# Substitutions in a minibinder against a DjlA domain protein

The target was a co-chaperone DjlA N-terminal domain-containing protein from Pseudomonadota.

Target sequence: MFGLKSFFKKNETDVNSLDDSTKNYLIASILIECAKGDNNFSADEKTHIKSIFLNKLKLNSEQIETIFDRALADTKDNIELYSLVKEIREEFDQDEILKIFQYMWEIMLIDQKIDDFESALMRTAAGLFHISGKQSAEAKKAAEESIKNQN

Starting binder sequence: SKEFDEILADFYRKADRLVDENNVNGVLRILSIIAEIVLYYKDDGEFDKAKKFFELHEYTMKRVMDNPGLAAIQPEVKRYFEQLYSLYTAN

All structures and binding effects described here were computed, not measured.

## Around the target's Gly37 loop, Phe117 and Arg123

The first design, R29D in binder helix 2, was predicted to weaken binding greatly. Arg29 had rested against target Gly37 and hydrogen-bonded to its backbone, whereas the variant could not be placed reliably on the target. Aspartate is shorter, opposite in charge and unable to donate such a bond, any of which may have mattered. The start remained the working design.

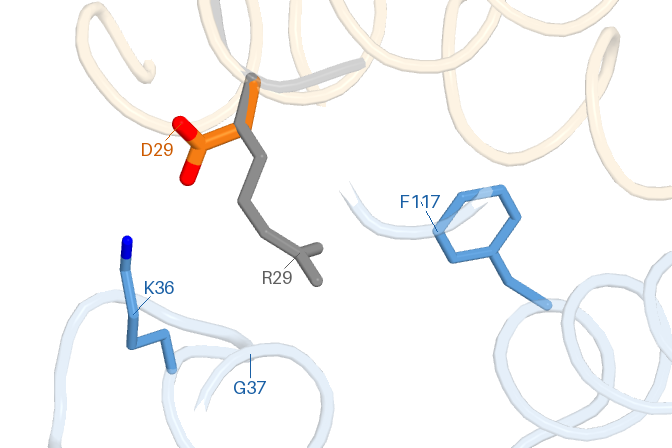
R29D laid onto the earlier pose, with the old side chain gray, the new one orange and target Lys36, Gly37 and Phe117 blue. The close-ups each come from a single predicted structure, whose polar contacts are dashed; the description keeps to bonds found in a majority of the models.

K14R, in helix 1, was predicted to be strongly deleterious. Lys14 had formed a salt bridge with target Asp115 and lain against Phe117. Arginine preserved the charge but gave no dependable complex, perhaps because its broader tip fitted poorly.

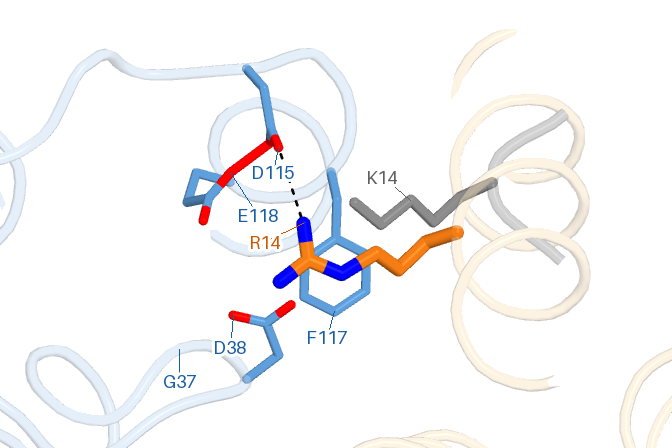
K14R with target Gly37, Asp38, Asp115, Phe117 and Glu118.

I30L, in helix 2, was predicted to be neutral and was not kept. Both isomers touched target Phe117, suggesting that either hydrophobic shape served. Contacts elsewhere with target Met1 and Leu4 disappeared at no evident cost.

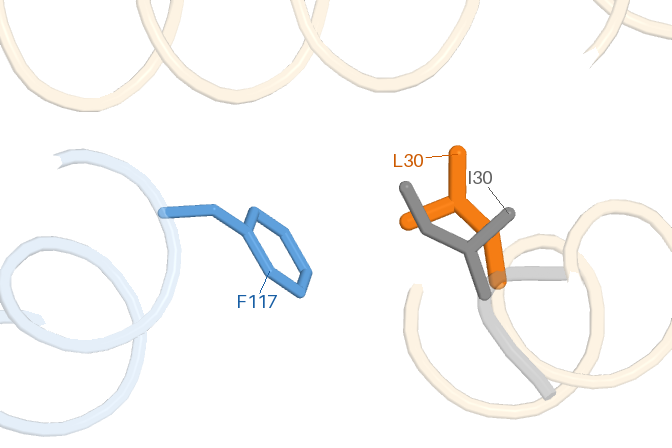
I30L beside target Phe117.

With I7W in helix 1, predicted affinity decreased sharply. Ile7 had leaned on target Arg123, while the tryptophan design had no well-defined binding position. The large indole may have been hard to accommodate against that target helix.

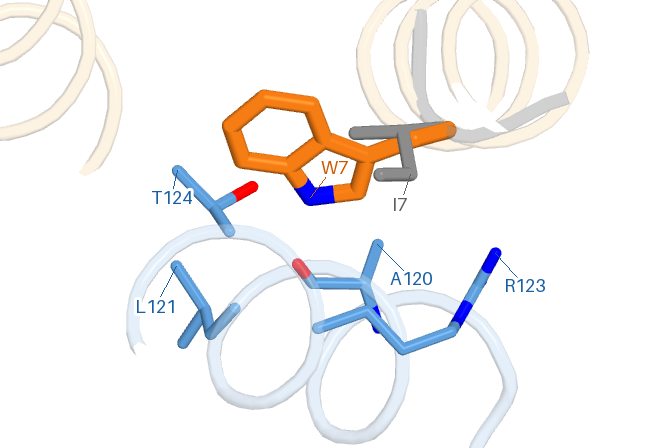
I7W laid onto the earlier pose, with target Ala120, Leu121, Arg123 and Thr124.

## The target's Asn78 to Tyr82 stretch

E36A, in helix 2, was predicted to strengthen binding greatly and gave the new working design. Glu36 had hydrogen-bonded to the backbone of target Leu81 and Tyr82, but it also sat against the negatively charged Glu80. Ala36 nestled against Leu81 and Tyr82, so relief of charge repulsion plausibly outweighed the lost bonds.

The binder also shifted. Its Ile7 reached target Ala120 and its Arg29 bonded to the backbone of target Glu33, while salt bridges to target Arg123 and Asp115 were lost.

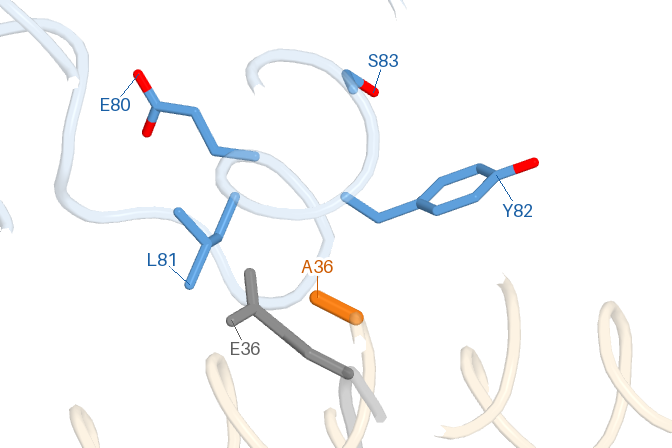
E36A with target Glu80, Leu81, Tyr82 and Ser83.

H57N, in helix 3, was predicted to be harmless but was not adopted. His57 had only brushed target Asn78, and asparagine made no lasting contact. Binder Ser32 and Gln83 also lost hydrogen bonds to Asn78, which suggested that these contributed little.

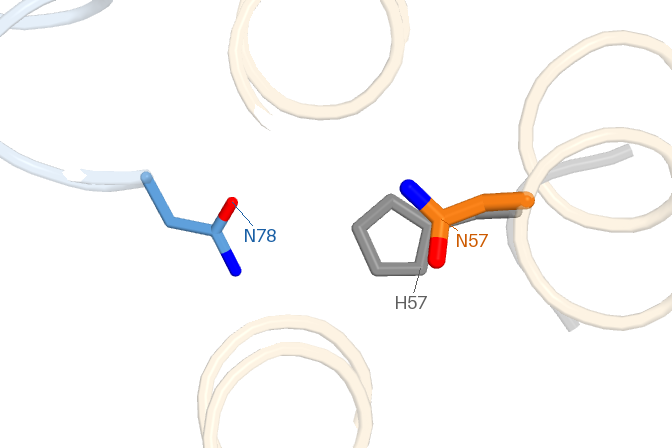
H57N near target Asn78.

## The target helix bearing Leu121 and Thr124

The F11L design, altered in helix 1, was expected to be a much weaker binder. Phe11 had covered target Phe117, Ala120 and Leu121, whereas leucine merely grazed Ala120. Binder Ile7 and Asp10 lost contact with Ala120 too, and salt bridges gained elsewhere did not compensate. This hydrophobic patch apparently needed the breadth of an aromatic ring.

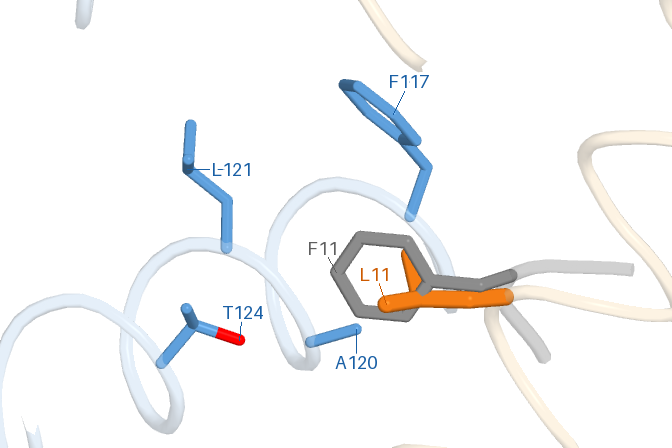
F11L with target Phe117, Ala120, Leu121 and Thr124.

I37K, in helix 2, was predicted to be very harmful. Ile37 had sat against target Thr124, and with lysine no reliable complex emerged. A likely reason was the cost of stripping water from a charge placed where a nonpolar side chain had been.

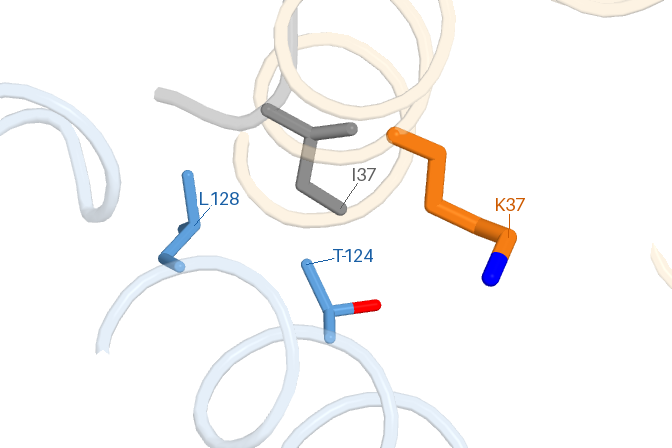
I37K with target Thr124 and Leu128.

## The loop at target Asn78

Predicted affinity decreased with L84E in helix 4. Leu84 had scarcely reached target Asn78. Glutamate hydrogen-bonded to it, but binder Ile33 lost its contact with target Leu121, and binder Tyr40 lost interactions with target Val85 and Lys86. The new bond may have come at the expense of helix 2's fit.

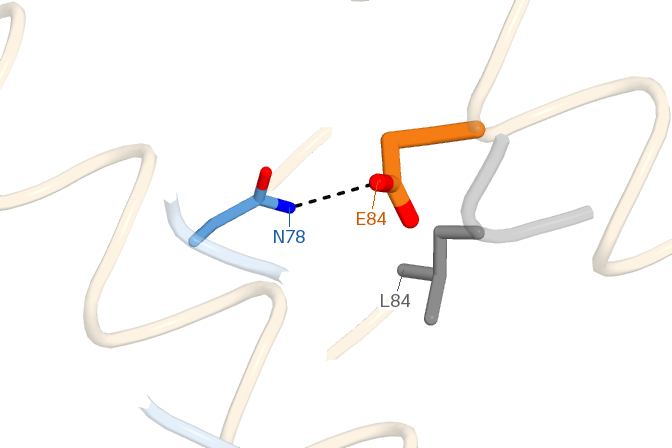
L84E beside target Asn78.

A35Q, in helix 2, was predicted to be neutral, leaving the working design unchanged. Glutamine turned a marginal contact with target Asn78 into a hydrogen bond, while binder Tyr80 and Gln83 lost theirs to that residue. This looked like an exchange of partners without net gain.

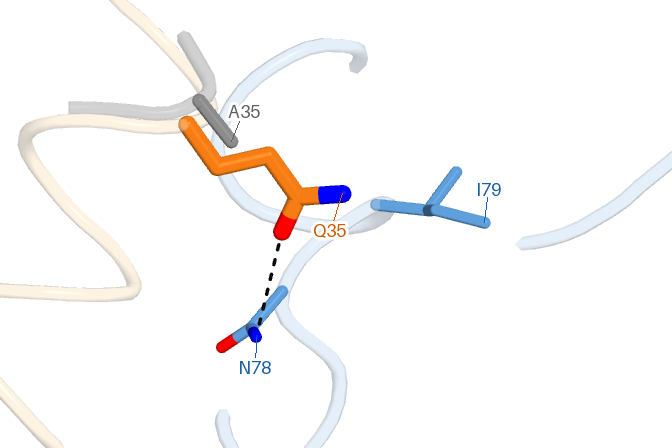
A35Q with target Asn78 and Ile79.

## Back at the target's Gly37 loop and Arg123

R29D, now made alongside Ala36, was again predicted to be highly deleterious. In the working design, Arg29 had hydrogen-bonded to the backbone of target Glu33 and Lys36. Aspartate left the binder without a trustworthy placement. Besides removing those bonds, it may have been repelled by target Glu33 and Asp38.

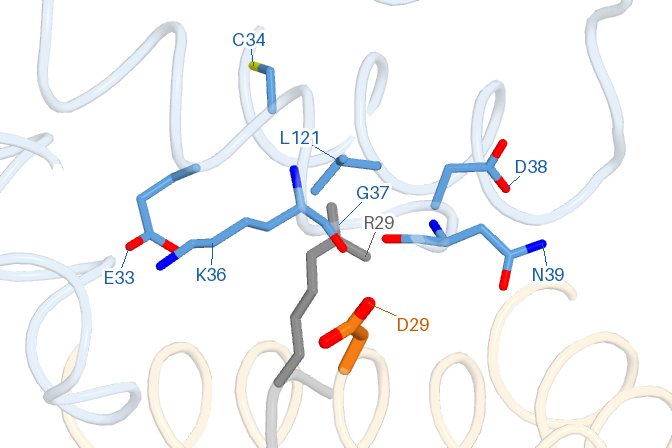
R29D with target Glu33, Cys34, Lys36, Gly37, Asp38, Asn39 and Leu121.

Repeating I7W on this working design was predicted to weaken binding severely. Ile7 had touched target Ala120 and Arg123, but tryptophan retained only Arg123. Binder Phe11 also came away from target Phe117 and Leu121. Despite gains along helix 2, the bulky ring seemed to unseat helix 1.

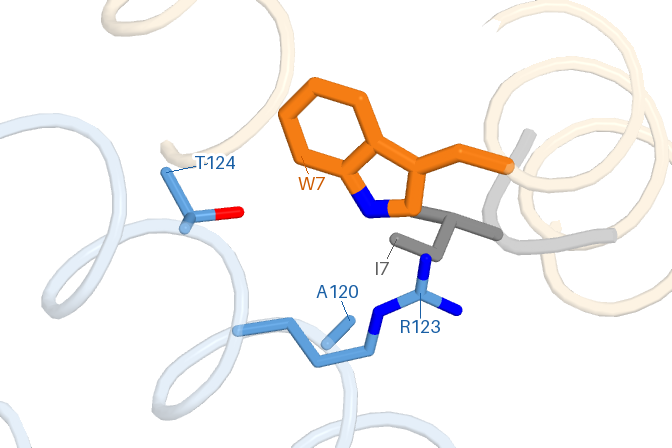
I7W with target Ala120, Arg123 and Thr124.

## Binder helices 2 and 4

Y40L, in helix 2, was predicted to be highly beneficial and joined E36A in the working design. Tyr40 had lain among target Tyr82, Val85, Lys86, Arg89 and Leu128, hydrogen-bonding to the backbone of Val85 and Lys86. Leucine kept the same neighbours without those bonds, so the contacts alone did not explain the gain. Possibly a smaller, nonpolar side chain fitted better among the hydrophobic residues and the aliphatic stems of lysine and arginine.

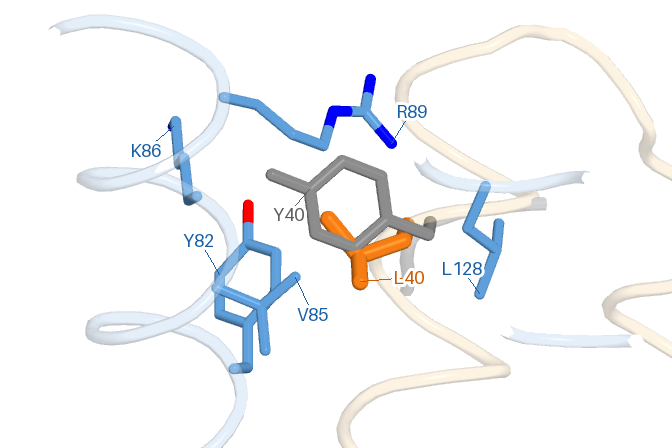
Y40L with target Tyr82, Val85, Lys86, Arg89 and Leu128.

R79K, in helix 4, left predicted affinity essentially unchanged and was set aside. Neither arginine nor lysine engaged the target consistently, and the charge stayed the same.

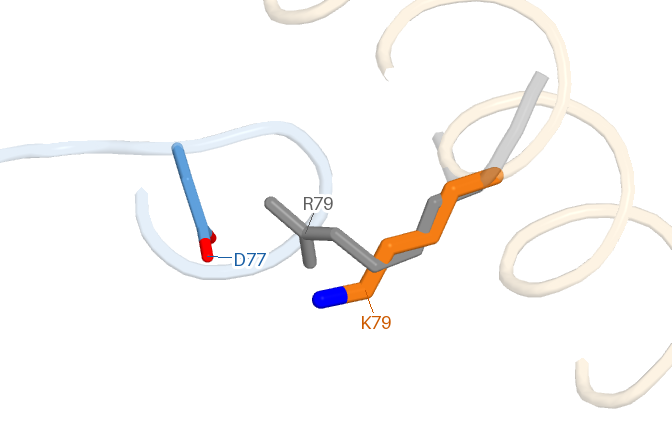
R79K with target Asp77.

The helix 2 substitution I33M was predicted to be harmless. Methionine, like isoleucine, met target Leu81 and Leu121, suggesting that a flexible hydrophobic chain could do the same job. Binder Arg29 gained a salt bridge to target Glu33 without apparent benefit, and isoleucine was retained.

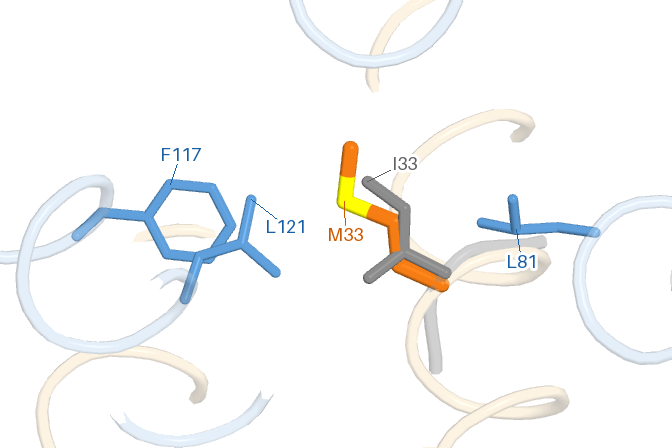
I33M with target Leu81, Phe117 and Leu121.

The Y41M design, also altered in helix 2, was expected to bind about as well and was not carried forward. Tyr41 had rested on target Leu128, while methionine only skimmed Thr124 and Leu128. The ring therefore seemed dispensable.

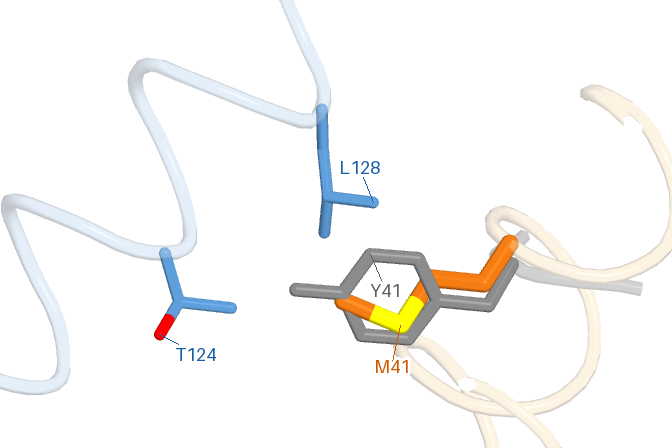
Y41M with target Thr124 and Leu128.

## Binder helix 1 against target Ala120

D10T was predicted to be neutral and was not kept. Asp10 had touched target Ala120 and the similarly charged Asp116. Threonine kept both contacts, removed the charge and reached target Phe117. Relieving like charges was evidently not always enough, perhaps because water already screened this pair.

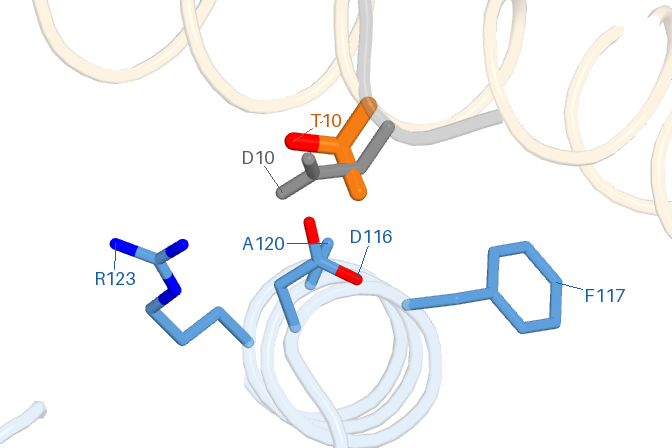
D10T with target Asp116, Phe117, Ala120 and Arg123.

Predicted affinity held steady with F11Y, so Phe11 stayed. Tyrosine preserved the ring's contacts with target Phe117, Ala120 and Leu121, which leucine had largely lost, supporting an aromatic preference. Its hydroxyl bonded to target Thr124, a gain possibly offset as binder Ile7 and Ile33 parted from target Ala120 and Leu121, respectively.

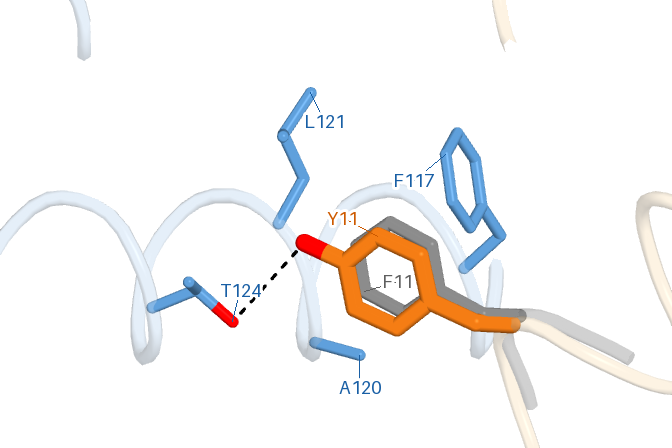
F11Y with target Phe117, Ala120, Leu121 and Thr124.

## The whole interface

The best design combined E36A and Y40L. Its interface was modelled with confidence, and it was expected to be a much stronger binder than the start.

Final binder sequence: SKEFDEILADFYRKADRLVDENNVNGVLRILSIIAAIVLLYKDDGEFDKAKKFFELHEYTMKRVMDNPGLAAIQPEVKRYFEQLYSLYTAN

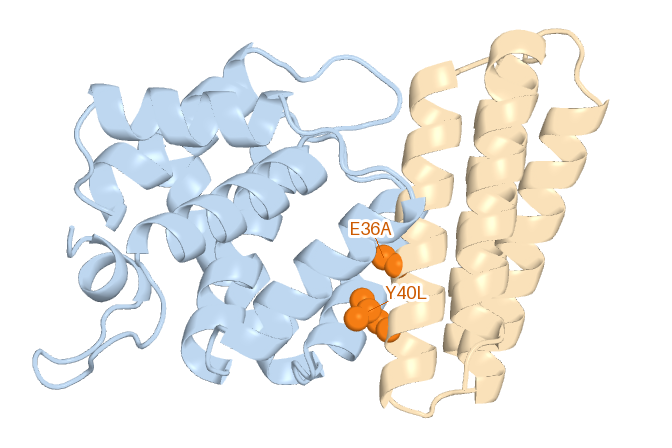
The final complex, with the target pale blue, the binder pale orange and the E36A and Y40L side chains as orange spheres.

The predictions favored a largely nonpolar face on binder helix 2: a small, uncharged residue at 36 against target Leu81 and Tyr82, leucine over tyrosine at 40, and isoleucine over lysine at 37. At the target's Gly37 loop, they favored keeping binder Arg29 for its backbone hydrogen bonding. On helix 1, they favored an aromatic ring at 11 over target Phe117, Ala120 and Leu121, flanked by isoleucine at 7 and lysine at 14.

Binder positions 30, 33 and 41 tolerated the hydrophobic alternatives tried, and 10, 57 and 79 the polar ones. New hydrogen bonds to target Asn78 or Thr124 brought no predicted gain. The choices to avoid in the binder were acidic residues at 29, 36 and 84, lysine at 37, tryptophan at 7, arginine at 14 and loss of the ring at 11.